# Substitutions in a minibinder against an AsnC family transcriptional regulator

The starting design is a 63-residue minibinder modelled against an AsnC family transcriptional regulator. Its first strand pairs with a strand of the target, while its second helix rests against a target helix.

Target sequence: MDAIDRQLIDLLRDNARLPYAELARQVGLSAPAVHERVGKLESSGVIQGYRAEIHPEAVGLPLTAVIGIVHDSSGDTDGILEALREHREIESCYFMAGEESFLCKARVKTISDLERLIIELNRVKGVARTRTAIALSTKWEGRSQSASMERQASAASPG

Starting design: SLLEKLKGKQVAIIVDFPKEASEKFIRRKFAQAEKIYPVAMENLDADELVTVTLPWDPEEDKQ

Here is the predicted structure of the unmutated complex.
């Protein structure tokens, strides 16, 4: 992956709706050359996909919780992971170093929905303990580490 | 009461359950969390933060 591919990735991380003509102007290539490069990034799995960022309250999911899961002595973390995948409320799942097996972020409608989820997770074979923190607010999420993100932050500095 | 002590403060809510925690106990703790949650959401801008941990209590769980 060369410097042009890195520049394309940075541009697309900031705005995936940029037209190929605009991408081409910014990286100094023809639109067909950009199309070929982006296609290779997609087919290789470097670009995993595109999705809209949606405010969760707008779709009726205002409650965010962070759930830590500790596996039992059996160590069957694959079974736990499969069970976690069945719960669409869980939007992020990290396999953790140390005694915690997984750290998850969930979004639900109500406290009752969170209760139901935790009861189900606490019953999963291989789970020894769950620890859940209800998030007070989301300050930011999914923030890009791209070079254009750094430039945007600098340009907005007086405030 | 607990709710009176939380008034005017930013509130974080943590629940913690070992495998041995009964479903009835879990529901009881979430009933407590449900009472606290509106206070937490009303005071997001408060200067003082209080953490409410609703831990597993094996004696309470037996009831």
């Amino acid at each position: 992956m060369d410097a042009i591919d890195r520049q394309l990735i940075d541009l697309l991380r900031d705005n995936a709706r940029l037209p190929y003509a605009e991408l081409a102007r910014q990286v100094g290539l023809s639109a067909p050359a950009v199309h070929e490069r982006v296609g290779k990034l997609e087919s290789s799995g470097v670009i995993q996909g595109y999705r809209a960022e949606i405010h969760p309250e707008a779709v009726g999911l205002p409650l965010t919780a962070v759930i830590g899961i500790v596996h039992d002595s059996s160590g069957d973390t694959d079974g736990i992971l499969e069970a976690l995948r069945e719960h669409r409320e869980i939007e992020s799942c990290y396999f953790m170093a140390g005694e915690e097996s997984f750290l998850c972020k969930a979004r639900v409608k109500t406290i009752s929905d969170l209760e139901r989820l935790i009861i189900e997770l606490n019953r999963v074979k291989g789970v020894a303990r769950t620890r859940t923190a209800i998030a007070l607010s989301t300050k930011w999420e999914g923030r890009s580490q791209s070079a254009s993100m750094e430039r945007q932050a600098s340009a907005a500095s007086p405030g | 009461s607990l709710l009176e002590k939380l008034k005017g403060k930013q509130v974080a809510i943590i629940v913690d359950f070992p495998k041995e925690a009964s479903e009835k106990f879990i529901r009881r703790k979430f009933a407590q969390a449900e009472k606290i949650y509106p206070v937490a959401m009303e005071n997001l801008d408060a200067d003082e933060l209080v953490t409410v941990t609703l831990p597993w209590d094996p004696e309470e769980d037996k009831q």

In the strand pairing, binder I13, V15 and F17 form backbone hydrogen bonds with target I134, T132 and T130. Along the helix, binder residues from E23 to Y37 meet a surface that includes target I111, L114, E115, I118 and I119.

All structures and changes in binding described here come from computation, not measurement. Each design is made from, and compared with, the best so far, called the incumbent. Substitutions always refer to the binder.

## Design 1: K19R

Problem: Binder K19, in a loop, touches target A128 and shares a backbone hydrogen bond with it. What does arginine do here?

Solution: Predicted binding is unchanged, and the starting design remains the incumbent. R19 keeps both contacts and adds a hydrogen bond to the backbone of target V127, apparently worth little.

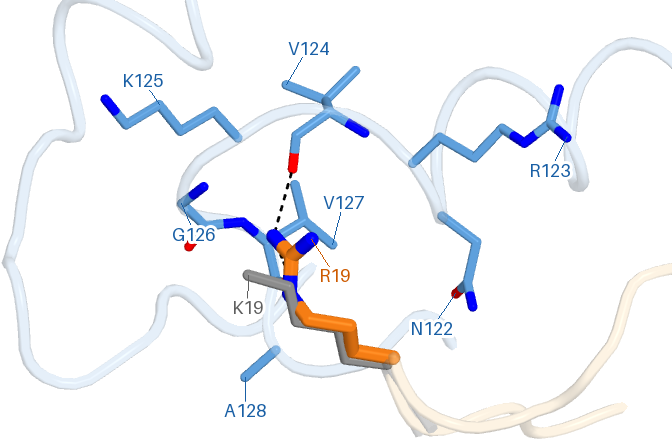
K19R near target V127 and A128, with the old side chain in gray, the new one in orange and target residues in blue. These views use one predicted model apiece and draw its polar contacts as dashes; only those that persist from model to model count as bonds in the text.

## Design 2: F30K

Problem: Binder F30, on the second helix, lies against target I111, L114, E115 and I118. How does lysine fare?

Solution: The substitution is predicted to be severely damaging, and no reliable bound arrangement emerges. Although lysine could in principle pair with target E115, it probably cannot replace an aromatic ring on this largely hydrophobic patch.

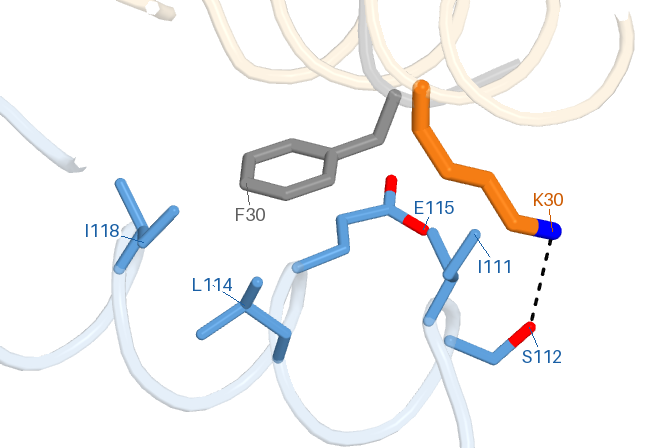
F30K beside target I111, L114, E115 and I118.

## Design 3: D16N

Problem: Binder D16, on the first strand, touches target R129 and R131 and forms salt bridges with both. What follows from swapping the acid for an amide?

Solution: Computed binding goes down. N16 still touches target R131, but the salt bridges are gone. The side chains are similar in size, so the missing charge is the likely cause.

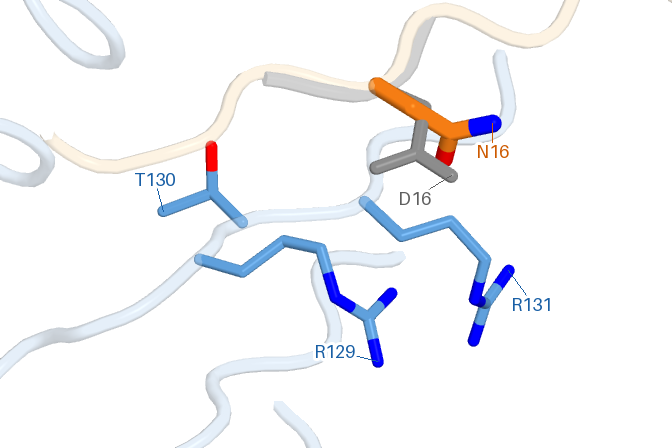
D16N with target R129, T130 and R131.

## Design 4: P18R and K19I

Problem: Binder P18 rests on target R129, and its backbone hydrogen-bonds to target N122. Binder K19 contacts target A128. What happens when both change?

Solution: The pair is predicted to destabilize the complex greatly, leaving the binder's placement uncertain. Losing proline's rigidity, putting a positive charge near target R129 or adding a branched side chain to the loop could each contribute.

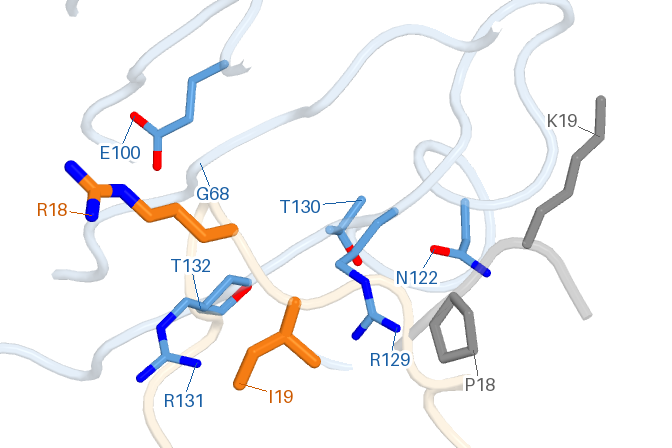
P18R and K19I laid onto the earlier design's pose, near target N122, R129 and R131.

## Design 5: D16Y

Problem: Binder D16 pairs with target R129 and R131. What is the effect of tyrosine?

Solution: Predicted binding is sharply reduced. Like asparagine, Y16 touches target R131 but makes no salt bridge. Its bulk may explain why it fares worse than the amide.

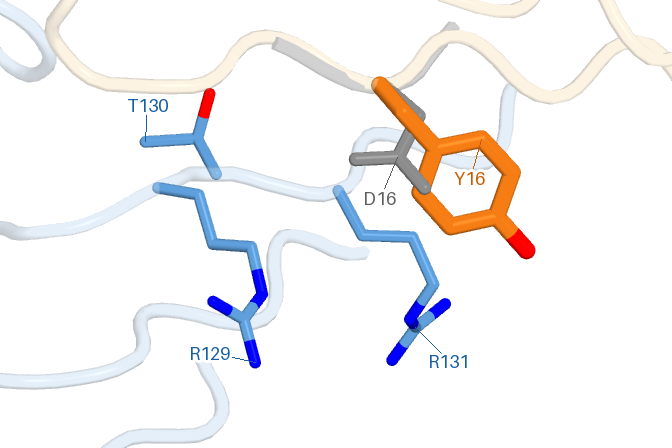
D16Y with target R129, T130 and R131.

## Design 6: P55S

Problem: Binder P55, on the second strand, has no lasting contact with the target. Does serine make a difference?

Solution: P55S is predicted to be advantageous, and this design becomes the incumbent. S55 makes no lasting contact either, so the interface offers no explanation. Serine restores a backbone NH group, which might suit the binder's own strand.

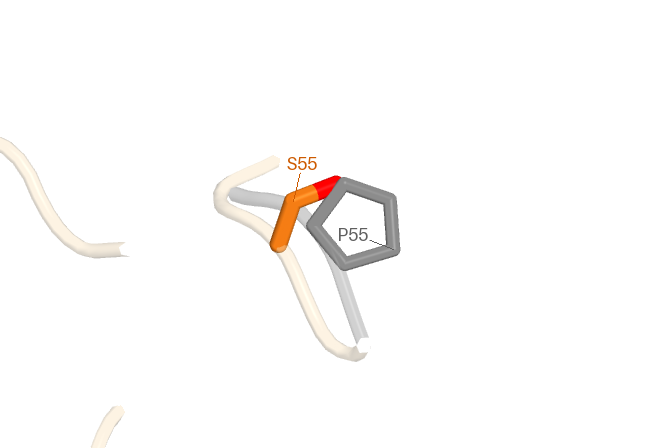
P55S, with no target residue close enough to be drawn.

## Design 7: A21D and R27D

Problem: Binder A21, in a loop, grazes target N122. Binder R27 lies against target E115 and I119, forming a salt bridge with E115. How do two aspartates fare?

Solution: Computed binding falls steeply. D21 has no stable contact, and D27, despite a backbone hydrogen bond to target E115, puts like charges together. Other contacts shift, with binder P18 losing its bond to target N122. Repulsion is a plausible cause, though neither substitution is tested alone.

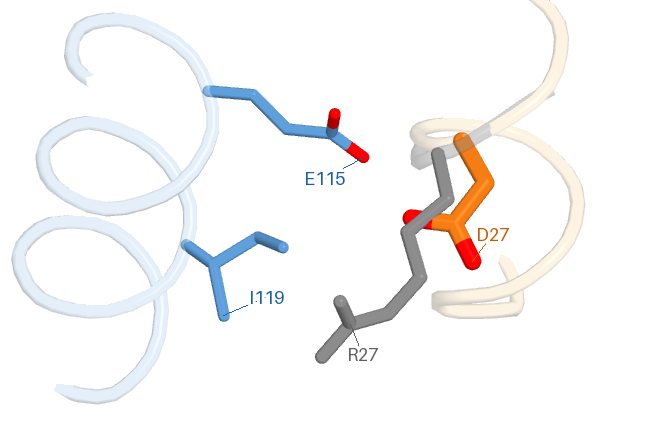
R27D beside target E115 and I119.

## Design 8: F30Q and E34F

Problem: In the incumbent, binder F30 covers target L114, E115 and I118, and binder E34 touches target I111. What if the aromatic ring moves one helical turn along?

Solution: The substitutions are predicted to weaken binding greatly, and no dependable pose is found. Together with F30K, this suggests that position 30 needs a hydrophobic side chain, although F34 may do harm of its own.

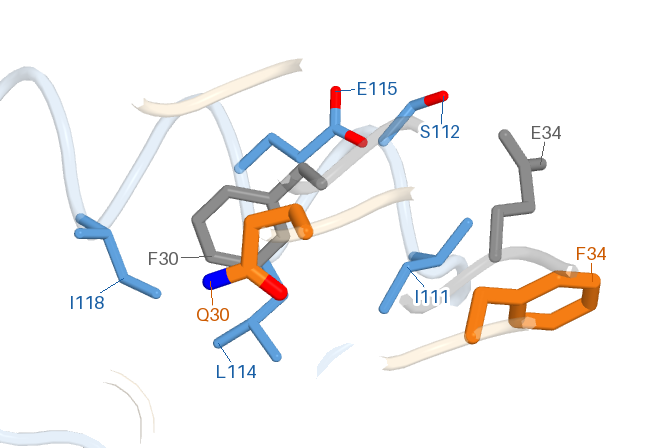
F30Q and E34F facing target I111, L114, E115 and I118.

## Design 9: I26M and M41Q

Problem: On the second helix, binder I26 contacts target I119, while binder M41 only brushes target L136. What do methionine and glutamine bring?

Solution: Predicted binding is improved, and the new incumbent carries both substitutions alongside P55S. M26 reaches target N122 as well as I119, while Q41 stays at the margin of target L136. Binder V15 loses its packing on target T132, and binder K19 loses a salt bridge with target D72. Methionine's longer, flexible side chain may fit the target helix better, but the gain belongs to the pair.

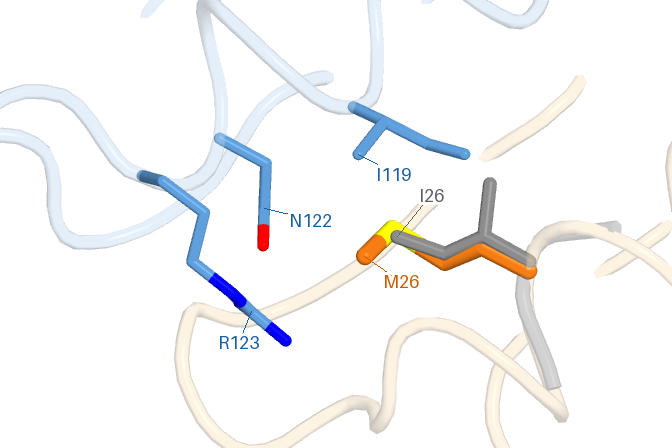
I26M with target I119, N122 and R123.

## Design 10: K19R

Problem: Binder K19 now has a backbone hydrogen bond to target R123 as well as its contacts with target A128. How does arginine fare in this setting?

Solution: It is predicted to be tolerated, without displacing the incumbent. R19 keeps these contacts and again bonds to the backbone of target V127. The binder's main chain, common to both residues, may matter more here.

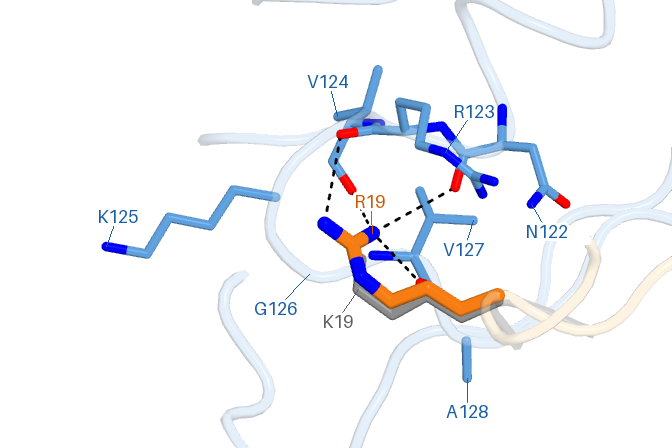
K19R near target R123, V127 and A128.

## Design 11: Q10K and K19R

Problem: Binder Q10 now just skims target L136, and binder K19 contacts target R123 and A128. What is the combined effect?

Solution: Computed binding holds level, so the incumbent stays. K10 has no persistent contact, while R19 hydrogen-bonds to the backbones of target N122, R123, V124 and V127. Such bonds may simply replace those made with water.

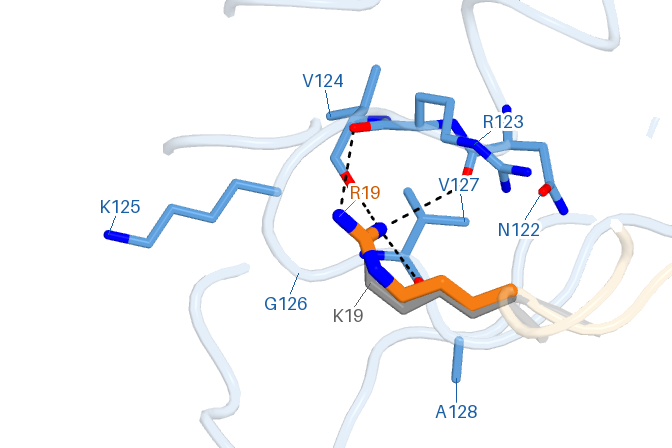
K19R beside target N122, R123, V124 and V127.

## Design 12: I13L and S22N

Problem: Binder I13 packs against target I134 and pairs with its backbone. Binder S22, in a loop, lightly touches target R123. What do these substitutions do?

Solution: They are predicted to weaken binding. L13 and N22 keep the same contacts, which leaves the loss unexplained. Isoleucine generally suits strands better than leucine, but N22 could equally be responsible.

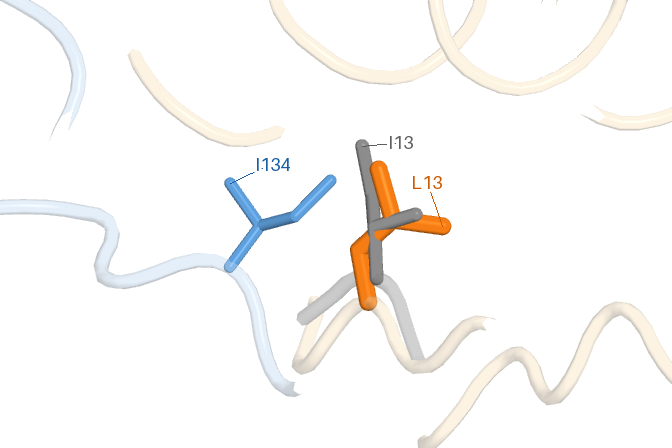
I13L beside target I134.

## Design 13: Q10K

Problem: Binder Q10 sits at the fringe of target L136. What does lysine do on its own?

Solution: Predicted binding is essentially unchanged, and the incumbent is kept. K10 loses the faint contact, which seems to contribute little.

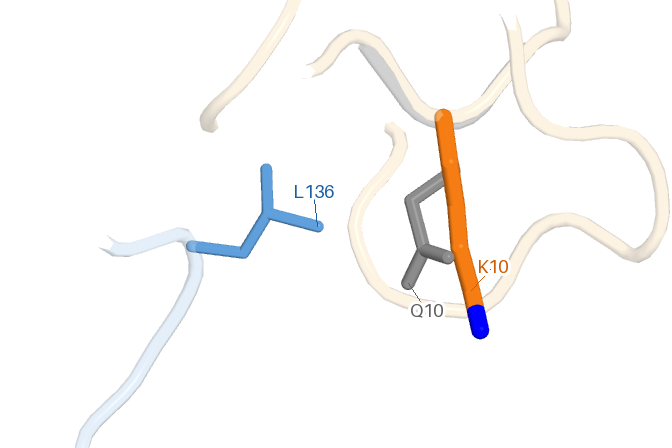
Q10K near target L136.

## Design 14: F17I and E23H

Problem: Binder F17 rests on target I118, and its backbone bonds to target N122 and T130. Binder E23 touches target I119. How do isoleucine and histidine fare?

Solution: The pair is predicted to be highly damaging. I17 keeps only the bond to target T130, while H23 still touches target I119. Binder D16 also stops packing on target R131, and binder M26 on target N122. Isoleucine may be too short to reach the target helix, though H23 could share the blame.

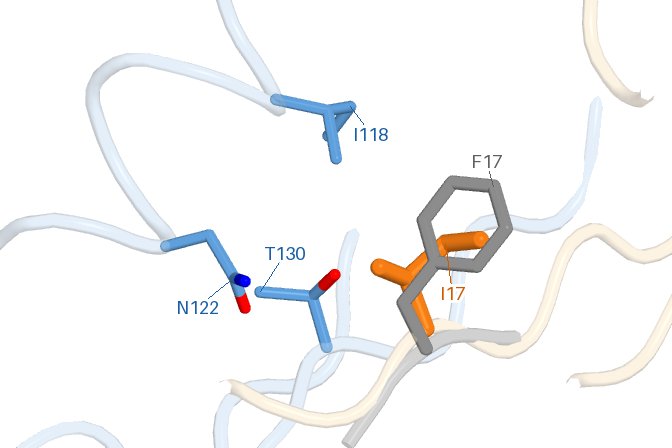
F17I with target I118, N122 and T130.

## Design 15: R28K

Problem: Binder R28, on the second helix, makes no sustained target contact. What does lysine change?

Solution: R28K is predicted to be tolerated and is not carried forward. K28 likewise stays clear of the target and preserves the charge, which probably explains the even result.

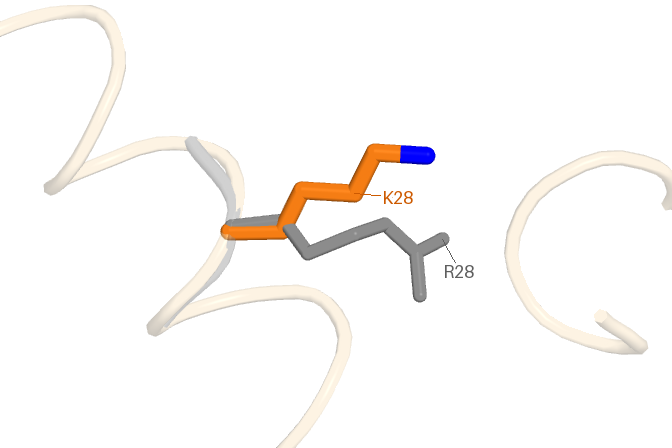
R28K, with no target residue near enough to be drawn.

## Design 16: I14P

Problem: Binder I14, on the first strand, lies against target R131 and A133. What is the effect of proline?

Solution: Computed binding drops sharply. P14 merely grazes target T132, and binder I13 loses both its backbone bond and its packing with target I134. New contacts from binder Y37 and A40 to target L136 do not compensate. Proline, with its constrained backbone and missing NH, probably distorts the paired strand.

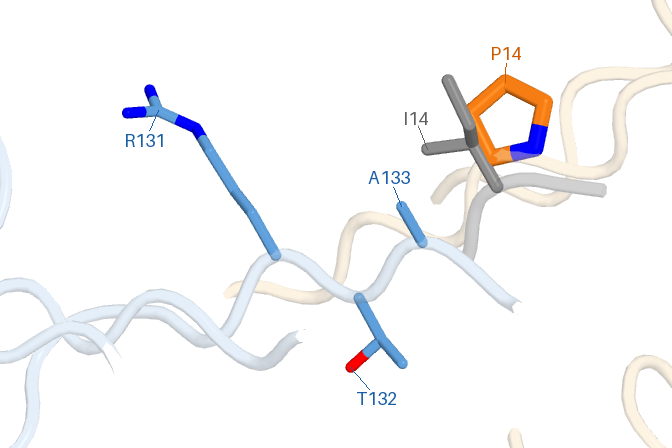
I14P with target R131, T132 and A133.

## Design 17: V11L

Problem: Binder V11, on the first strand, makes glancing contact with target L136. How does leucine fare?

Solution: V11L is predicted to destabilize the complex. L11 makes the same faint contact, so the cause is not evident at the interface. Valine's branching near the backbone may suit the strand better.

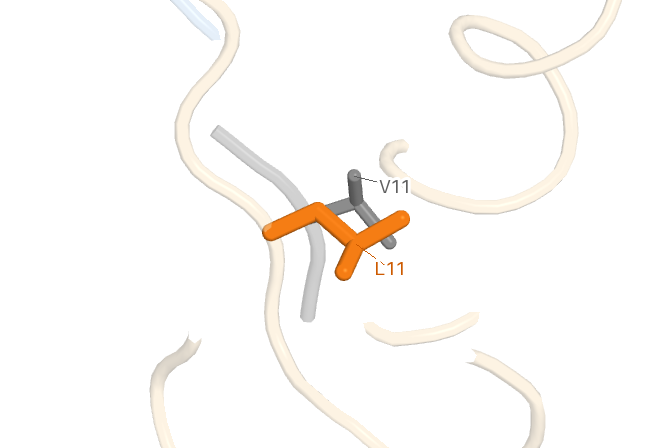
V11L, with no target residue within drawing range.

## Design 18: K19R and K35E

Problem: Binder K19 contacts target R123 and A128, while binder K35 has no regular target partner. What follows from arginine at one site and charge reversal at the other?

Solution: Predicted binding stays about the same, as does the incumbent. R19 loses the bond to target R123 but gains one to target V127 and a salt bridge with target D72. E35 makes no lasting contact. Arginine's shifting partners across designs suggest that none is decisive.

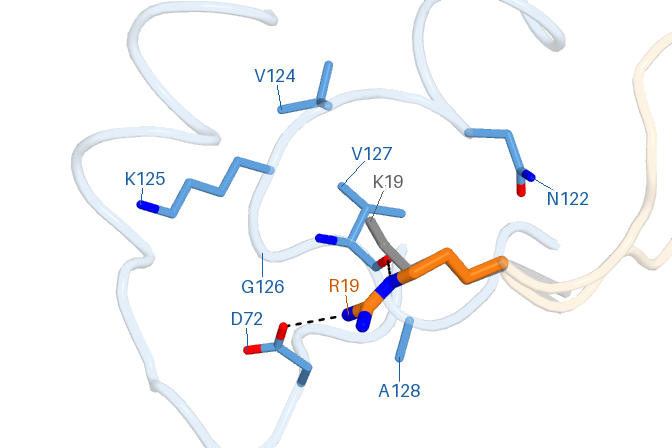
K19R near target D72, V127 and A128.

## Design 19: M26N and Q41G

Problem: Binder M26 lies against target I119 and N122, and binder Q41 brushes target L136. What do two smaller residues do?

Solution: Predicted binding is greatly reduced. N26 touches only target I119, and G41 has no stable contact. Binder F17 loses target I118, and binder P18 its bond to target N122. A short polar side chain may leave a gap at position 26, and glycine may loosen the helix; the two effects cannot be separated.

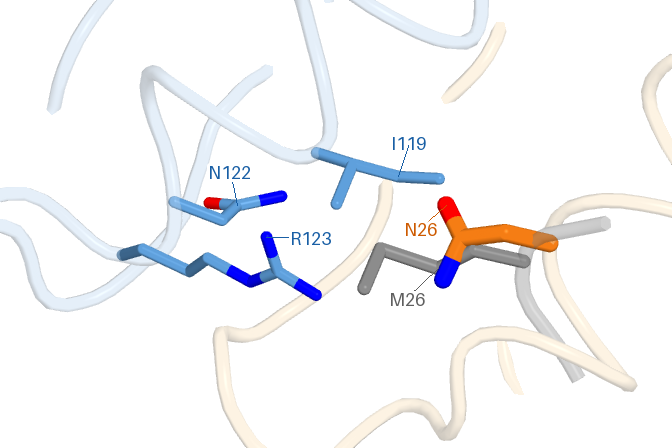
M26N with target I119, N122 and R123.

## The best design

Design 9 is the best overall, carrying I26M, M41Q and P55S. It is predicted to bind more strongly than the starting design, and its interface is modelled with confidence.

Final sequence: SLLEKLKGKQVAIIVDFPKEASEKFMRRKFAQAEKIYPVAQENLDADELVTVTLSWDPEEDKQ

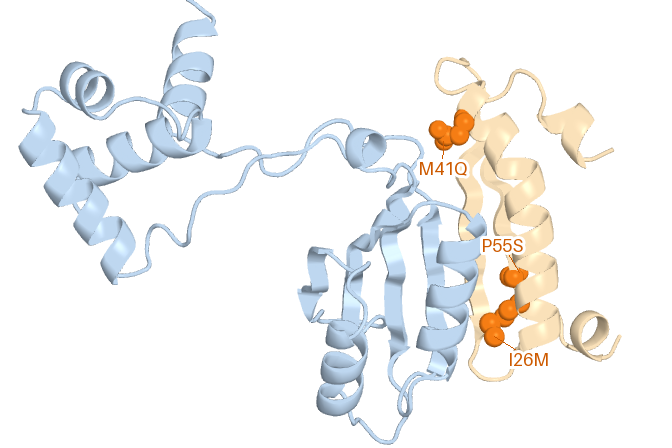
The whole final complex, with the target in pale blue, the binder in pale orange and side chains that differ from the start as orange spheres.

## What this target wants from a binder

The predictions favor an unbroken binder strand paired with target T130, T132 and I134, with isoleucine retained at binder positions 13 and 14 and valine at 11. Binder position 16 needs a negative charge to meet target R129 and R131.

Against the target helix, they favor large hydrophobic side chains: binder F30 on the patch around target L114 and I118 and, judging from paired substitutions, binder F17 and M26. Paired changes also support keeping binder P18, and a positive residue at binder position 27 opposite target E115. Binder Y37 covers target L63, I111 and I134, but its importance is untested.

Away from these contacts, serine is favored over proline at binder position 55. Positions 10, 19, 28 and 35 accept the charged replacements tried, without predicted gain. The changes to avoid are proline at binder position 14, loss of the acid at 16, polar residues at 30 and, more tentatively, a short polar residue at 26 or an acid facing target E115.